# Nanobody design review: a RelE/ParE family toxin

The target is a bacterial RelE/ParE family toxin from a type II toxin-antitoxin system.

Target sequence: MPFEIILAPEANADLRGIRAFHRAEILGAIDSHLQYAPTNLSRSRIKRLRLIDSPAYRLRVGDYRVYYDVNDDAQTVNILRVIHKGDSARYLGEAGGDA

Starting nanobody: QVQLVESGGGLVQAGGSLRLSCAASGRTLSTYTIGWFRQAQGKEREFVATILLAFGDTYYTNSVKGRFTISRDDATNTVYLQMNSLKPEDTAIYYCAARRLLSARGADRPDSYDYWGQGTQVTVSS

Structure prediction before any mutation:
Amino acid sequence: MPFEIILAPEANADLRGIRAFHRAEILGAIDSHLQYAPTNLSRSRIKRLRLIDSPAYRLRVGDYRVYYDVNDDAQTVNILRVIHKGDSARYLGEAGGDA
Amino acid sequence: QVQLVESGGGLVQAGGSLRLSCAASGRTLSTYTIGWFRQAQGKEREFVATILLAFGDTYYTNSVKGRFTISRDDATNTVYLQMNSLKPEDTAIYYCAARRLLSARGADRPDSYDYWGQGTQVTVSS
């Protein structure tokens, strides 16, 4: 049974700011990789982020990183942000420190 | 569950216009893909147009580009297909369909859609 993908408002805004070609590539990867096995870490594509509570996972799509949480009970994937690799360290520092 | 109801079909002369509506209920469709398909008598269902509701991106089959426009009204959870410069070849039953995929990949394939309306007849006379 596939997971329902939910876009947080911030992720929607991130995607709207990305050129259409790259946005289509990112959306395709979300559809392909996060619908059935969003926690499958056997590929370099999906990484578990253990230093912070949220985001718990990252999907790599070219130069972009899709940060998300998974709720197994609700069968949902919450896409929190879509960040260019050059901004990922700053985002993760702020996410870990944002209380 | 998503329920879809088409309306706005009818008889129109060639060169005329119609606007089809696809009213959705049961769930907000903000991240769904909505497609319009049509089926002429004796033919298979064919792709007409799609909208990615999360971003508003639209795609059209070549034969309707410049004549048909897909749009939406989020307040009423409704998607529209404005059909201008209608030709007899546009005569068909028009269906709206919905799926939970964010991208346009495979949006031209009927088997990629989970929810379907009952259809509305469009007849274009010469």

All structures and binding effects described here come from computation rather than experiment.

## 1. T31L, L101R and L102F

The starting nanobody is the first baseline. Its CDR1 residue Thr31 grazes target Ile5. In CDR3, Leu101 rests against target Asp31, while Leu102 contacts target Ile5 and Leu27 and hydrogen bonds to Asp31 through its backbone.

The predicted effect is negative. The variant has no reliable pose, so the loss cannot be traced to a particular contact or substitution.

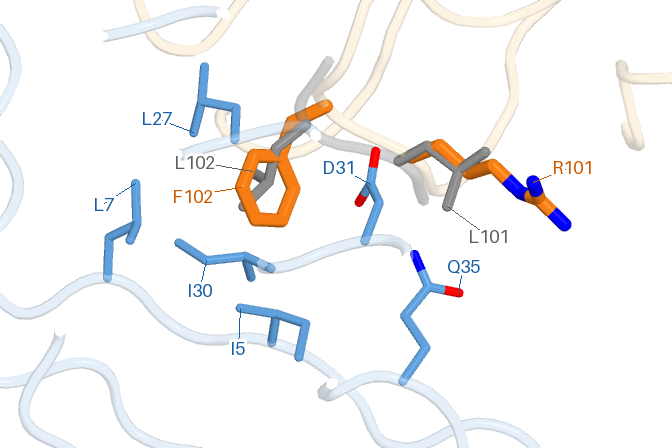
L102F and L101R near target Ile5, Leu27 and Asp31, with old side chains in gray, new ones in orange and target residues in blue. Dashes in these pictures mark polar contacts in a single prediction; the text goes by what most predictions agree on, which may be fewer bonds.

## 2. L102N

This substitution puts a polar amide where binder Leu102 meets target Ile5 and Leu27.

The variant is predicted to bind more weakly. Its placement is uncertain, but asparagine is probably a poor partner for these hydrocarbon side chains, which offer it no hydrogen bonds.

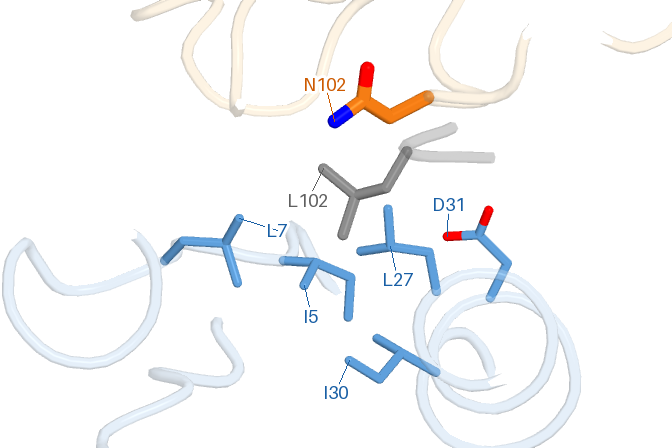
L102N beside target Ile5, Leu7, Leu27 and Ile30.

## 3. S103L

Leucine replaces binder Ser103, which touches target Leu27 and hydrogen bonds to target Asp31 through both backbone and side chain.

The substitution is predicted to diminish binding. No dependable structure emerges, though leucine lacks the hydroxyl that serine offers Asp31 and may also be too bulky here.

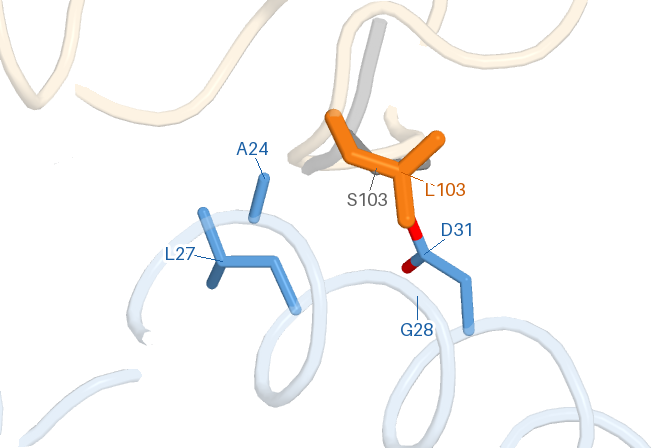
S103L with target Ala24, Leu27, Gly28 and Asp31.

## 4. L101V, L102Y and S103T

These neighboring CDR3 residues all engage target Asp31 in the baseline, and Leu102 and Ser103 also lie against target Leu27.

The result is a predicted loss, with the new contacts unresolved. Threonine keeps a hydroxyl, but its branching or the larger tyrosine could crowd the target helix.

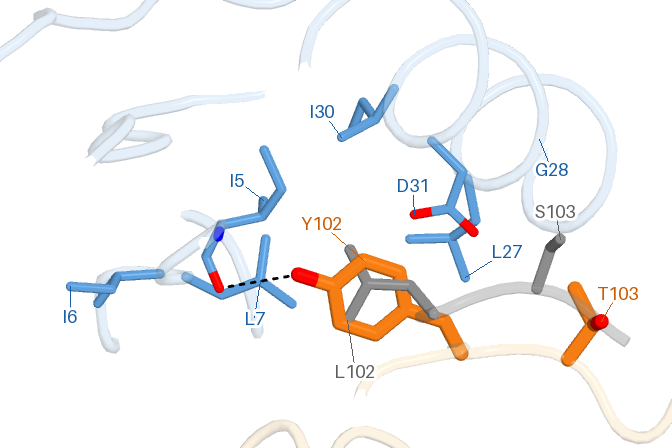
L102Y and S103T near target Ile5, Leu27, Ile30 and Asp31.

## 5. A54D, F55D and L101H

In CDR2, the Ala54 backbone hydrogen bonds to target Arg16, and Phe55 sits among target Asn12, Leu15, Arg16, Arg23 and Leu27. Binder Leu101 touches target Asp31.

Predicted binding weakens, and the variant cannot be placed reliably. Despite the nearby arginines, burying an aspartate against the target leucines is probably costly, although the other substitutions may contribute.

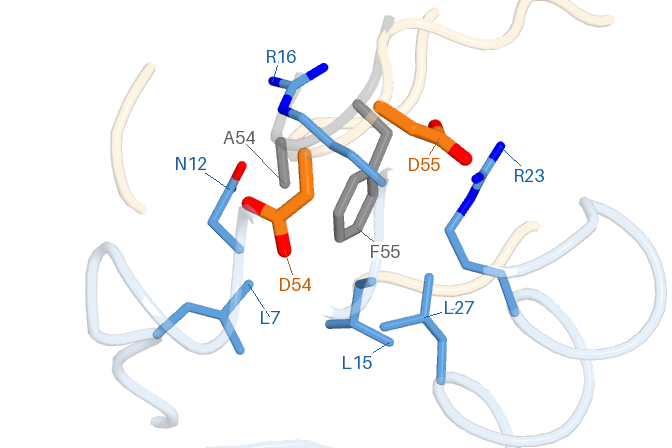
F55D and A54D, laid onto the baseline pose, near target Leu15, Arg16, Arg23 and Leu27.

## 6. F55W

Tryptophan brings a larger ring system to the pocket that binder Phe55 occupies, between target Leu15, Arg16, Arg23 and Leu27.

The predicted effect is roughly neutral, and the baseline keeps phenylalanine. The pocket may tolerate another hydrophobic aromatic residue, but how the indole would fit is unclear.

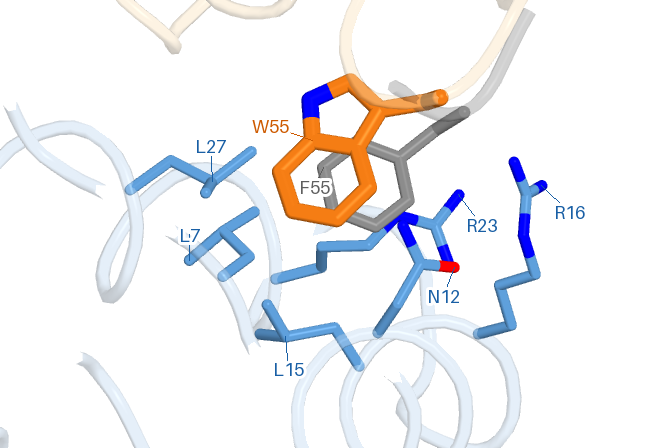
F55W among target Asn12, Leu15, Arg16, Arg23 and Leu27.

## 7. T31F, D57E and L101V

Binder Asp57, in CDR2, forms a salt bridge with target Arg23. Binder Thr31 lightly touches target Ile5, and Leu101 leans on target Asp31.

Together the substitutions are predicted to diminish binding. Glutamate preserves the charge, which might point to the other changes, but there is no trustworthy pose to check.

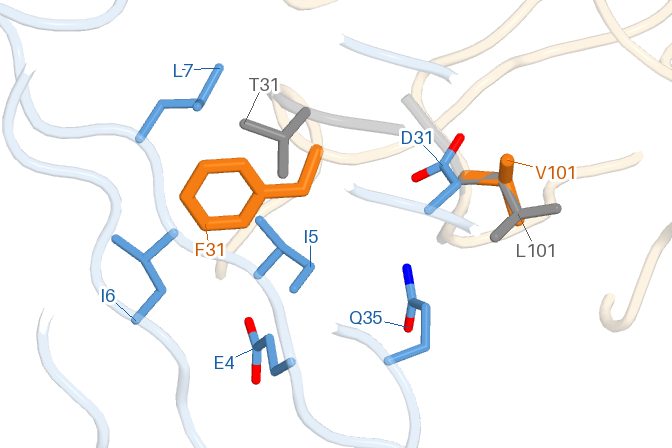
T31F and L101V, laid onto the baseline pose, near target Ile5, Asp31 and Gln35.

## 8. T31S, D57R and L101F

The same binder positions change: Thr31 beside target Ile5, Asp57 paired with target Arg23, and Leu101 against target Asp31.

This variant is predicted to bind more weakly. Its geometry is unresolved, though replacing a salt bridge with facing positive charges is a plausible cause.

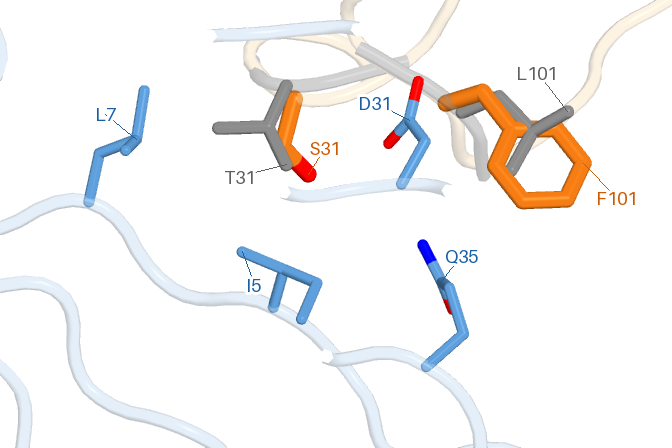
L101F and T31S, laid onto the baseline pose, with target Ile5, Leu7, Asp31 and Gln35.

## 9. R109E

This substitution reverses the charge of CDR3 residue Arg109, which has no persistent contact with the target.

The predicted effect is negative. No reliable pose results, and the baseline contacts do not explain the loss.

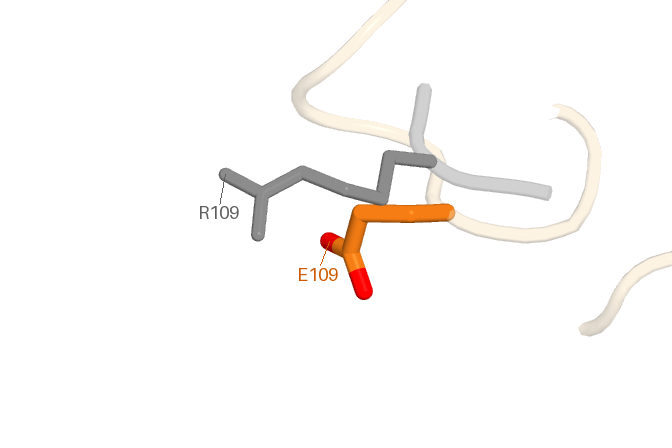
R109E, with no target residue close enough to be drawn.

## 10. F55I

A smaller, branched side chain replaces the binder Phe55 ring, which contacts target Asn12, Leu15, Arg16, Arg23 and Leu27.

The predicted gain is large, and this variant becomes the baseline. Ile55 nestles against Leu15, Arg23 and Leu27, and its backbone hydrogen bonds to Arg16. Elsewhere, binder Thr31 and Arg100 gain hydrogen bonds to the backbones of target Ile5 and Phe3, respectively. Isoleucine may satisfy the hydrophobic pocket while letting the other loops settle against the target's N-terminal strand.

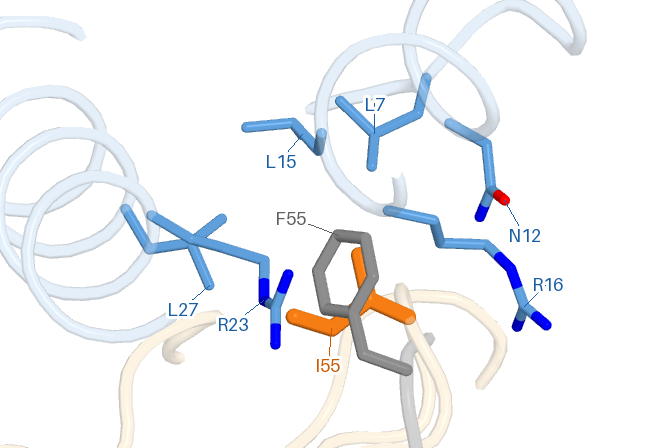
F55I among target Leu15, Arg16, Arg23 and Leu27.

## 11. I55D

Aspartate replaces binder Ile55, whose side chain lies against target Leu15, Arg23 and Leu27.

The variant is predicted to bind far more weakly. Although its contacts are unknown, this isolated change suggests that the pocket needs a hydrophobic occupant and that the flanking arginines cannot compensate for burying a carboxylate.

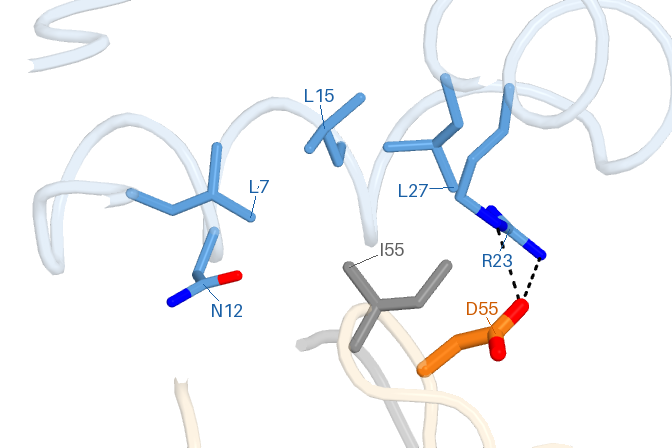
I55D near target Leu7, Leu15, Arg23 and Leu27.

## 12. Y32H, I34M and I55F

CDR1 residues Tyr32 and Ile34 make no lasting target contact. Binder Ile55, against target Leu15, Arg23 and Leu27, reverts to phenylalanine.

The combination is predicted to boost binding and is carried forward. His32 hydrogen bonds to the backbone of target Ile5, Phe55 fills the pocket and reaches target Leu7, and Met34 stays out of contact. Binder Ser30, Ala54 and Arg100 gain contacts with target Glu4, Arg16 and Pro2, respectively. The hydrogen bonds from binder Thr31, Ala54 and Arg100 to target Ile5, Asn12 and Phe3 disappear.

His32 may secure the strand in place of Thr31, but its contribution is not isolated. Nor does this result show that phenylalanine is better than isoleucine.

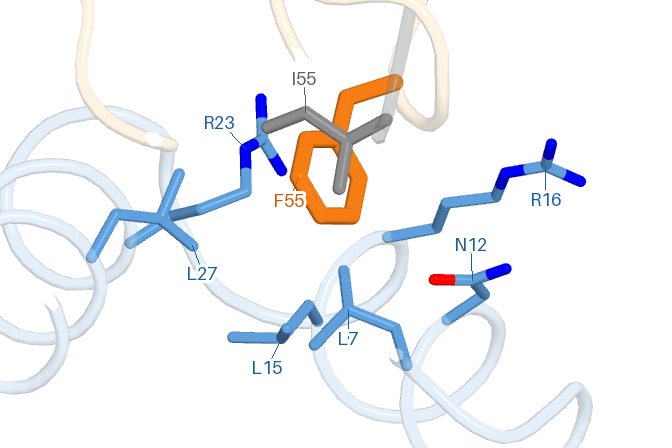
I55F with target Leu7, Leu15, Arg16, Arg23 and Leu27.

## 13. S103M

Methionine replaces binder Ser103, which still touches target Leu27 and hydrogen bonds to target Asp31.

A predicted loss follows. Met103 lies against target Gly28 and Asp31 and keeps the backbone hydrogen bond, but the side-chain bond is gone. CDR1 gains contacts with target Glu4 and Ile6, while Phe55 loses target Leu7 and Arg16, and Leu102 loses target Ile5. As with leucine, a larger side chain seems to fit poorly this close to the helix.

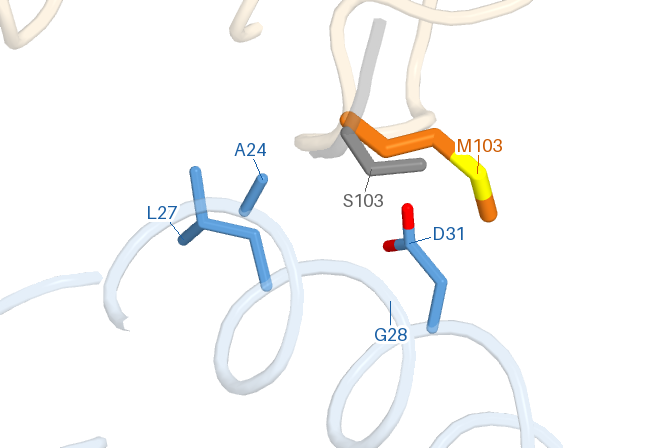
S103M beside target Ala24, Leu27, Gly28 and Asp31.

## 14. D57E, R100L and D114N

Binder Asp57 pairs with target Arg23. In CDR3, Arg100 rests on target Pro2, and Asp114 has no regular target partner.

The predicted effect is strongly negative. Glu57 keeps the salt bridge, Leu100 only brushes target Gln35, and Asn114 remains out of contact. These modest differences do not account for so large a loss. Removing the CDR3 charges might disturb the loop's shape.

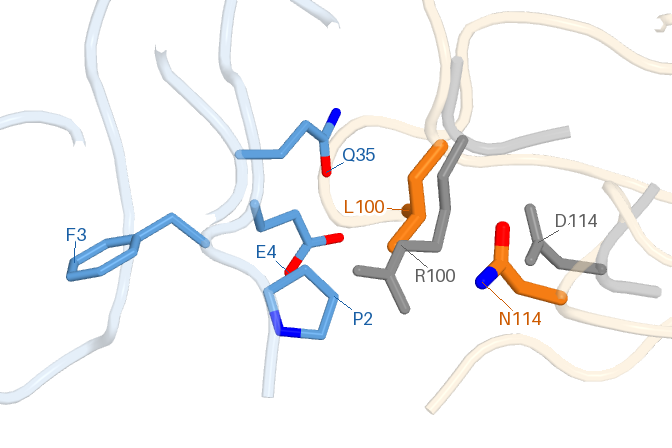
R100L and D114N with target Pro2, Phe3, Glu4 and Gln35.

## 15. S30T, L101R and S103F

Binder Ser30 touches target Glu4, Leu101 touches target Asp31, and Ser103 engages both Leu27 and Asp31 on the target helix.

The variant is predicted to bind much more weakly. Binder Thr30 hydrogen bonds to Glu4, and Arg100 gains a salt bridge to it. However, Arg101 only skims target Asp31 and Gln35, while Phe103 lies on target Ala24 and Gly28 without serine's side-chain hydrogen bond. Poorer fit along the helix probably outweighs the added strand contacts.

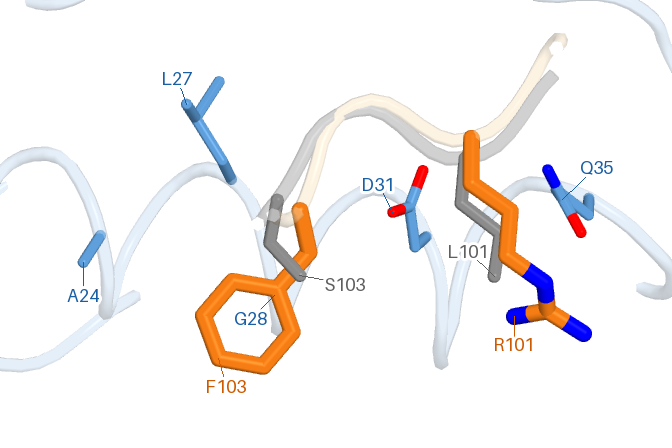
S103F and L101R near target Ala24, Gly28, Asp31 and Gln35.

## 16. F55D, D57Q and S103R

These substitutions remove the binder's Phe55 ring from its pocket, the Asp57 charge opposite target Arg23, and the Ser103 hydroxyl bonded to target Asp31.

The predicted loss is large. The nanobody adopts a different pose, with Asp55 forming a salt bridge to target Arg48, Arg103 against target Leu80, and Gln57 lacking a stable partner. Losing several anchors at once probably leaves too little to hold the original site.

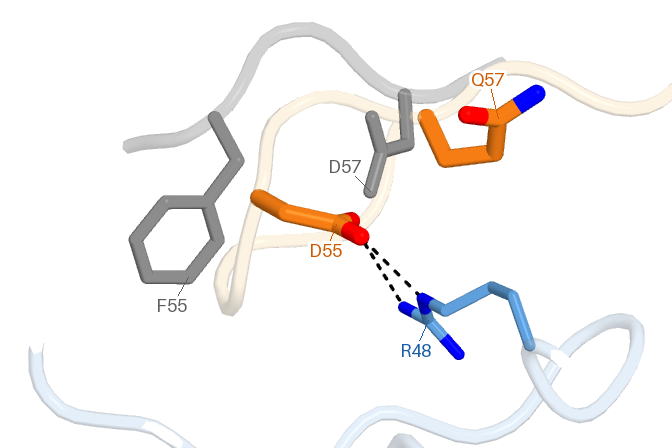
F55D and D57Q with target Arg48, the baseline binder laid onto the variant's pose.

## 17. T31V, T33W and D57E

Neither Thr31 nor Thr33 of the binder makes a sustained target contact in this baseline, while Asp57 pairs with target Arg23.

The variant is predicted to bind more tightly and becomes the baseline. Glu57 retains the salt bridge, and Val31 and Trp33 form no stable target contacts. Binder Leu29 now meets target Ile6, while Arg100 leaves target Pro2 and Leu102 loses its packing against target Ile5 and Asp31.

The contacts do not clearly explain the gain, though a reshaped CDR1 is possible. D57E also appears in variants 7 and 14, both predicted losses, and is never tested alone.

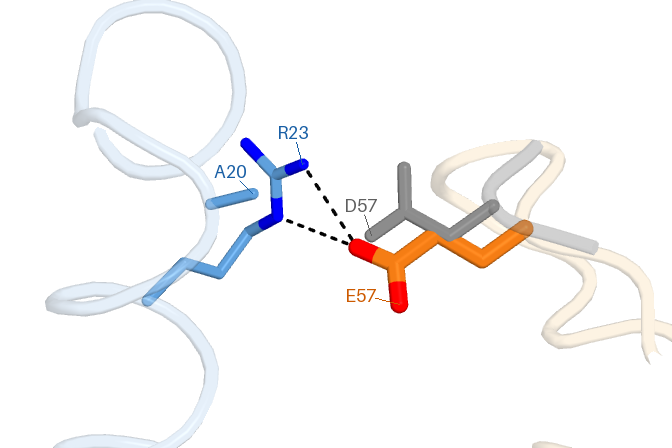
D57E beside target Ala20 and Arg23.

## 18. S30G, L52A and F55Y

Binder Ser30 touches and hydrogen bonds to target Glu4, and Leu52 grazes target Leu27. Binder Phe55 contacts target Leu7, Asn12, Leu15, Arg16, Arg23 and Leu27.

The substitutions are predicted to diminish binding and are not kept. Gly30 bonds to Glu4 through its backbone, Ala52 loses contact, and Tyr55 retains only Arg16, Arg23 and Leu27. Binder Leu102 trades target Ile30 for Ile5 and Asp31. The tyrosine hydroxyl may be unwelcome near Leu7 and Leu15, though the shortened side chains could also matter.

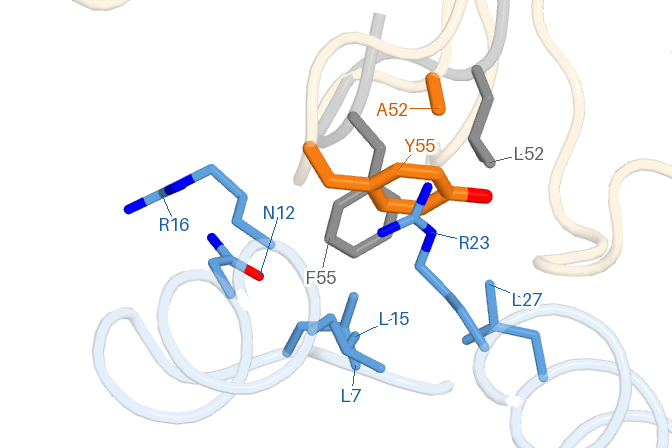
F55Y and L52A near target Leu7, Leu15, Arg23 and Leu27.

## The final design and what the predictions favor

Variant 17 is the best overall and is predicted to bind far more tightly than the starting nanobody. It carries T31V, Y32H, T33W, I34M and D57E, and its interface is modelled with confidence.

Final sequence: QVQLVESGGGLVQAGGSLRLSCAASGRTLSVHWMGWFRQAQGKEREFVATILLAFGETYYTNSVKGRFTISRDDATNTVYLQMNSLKPEDTAIYYCAARRLLSARGADRPDSYDYWGQGTQVTVSS

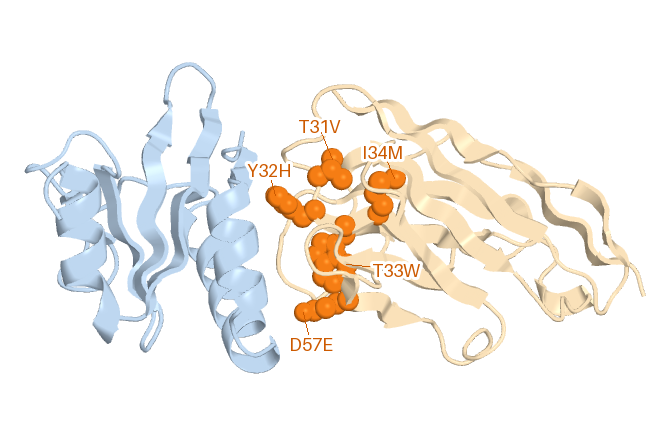
The final complex, with the target in pale blue, the binder in pale orange and side chains that differ from the start as orange spheres.

In CDR2, the predictions favor a hydrophobic residue at position 55, in the pocket lined by target Leu7, Leu15 and Leu27 and flanked by Arg16 and Arg23. Isoleucine gives a large predicted gain in the starting background, and phenylalanine serves in the final one. Avoid aspartate here, and treat tyrosine with caution. Nearby, the favored designs pair an acidic residue at position 57 with target Arg23, and the final Ala54 backbone bonds to target Arg16.

In CDR3, they favor leucines at 101 and 102 and a small serine at 103. Leu101 covers target Asp31 and Gln35, Leu102 meets target Leu7, Leu27 and Ile30, and the backbones of 102 and 103 bond to Asp31. Avoid a polar residue at 102 or bulk at 103. Binder Arg100, Arg109 and Asp114 are also best retained, although only Arg109 is tested alone.

In CDR1, they favor a close fit to the target's N-terminal strand: a positive Arg27 and a hydrogen-bonding Ser30 at target Glu4, a hydrophobic Leu29 on target Ile6, and His32 bonded to the backbone of target Ile5. The retained substitutions at binder positions 31 to 34 arrive in groups, so the predictions support keeping them together.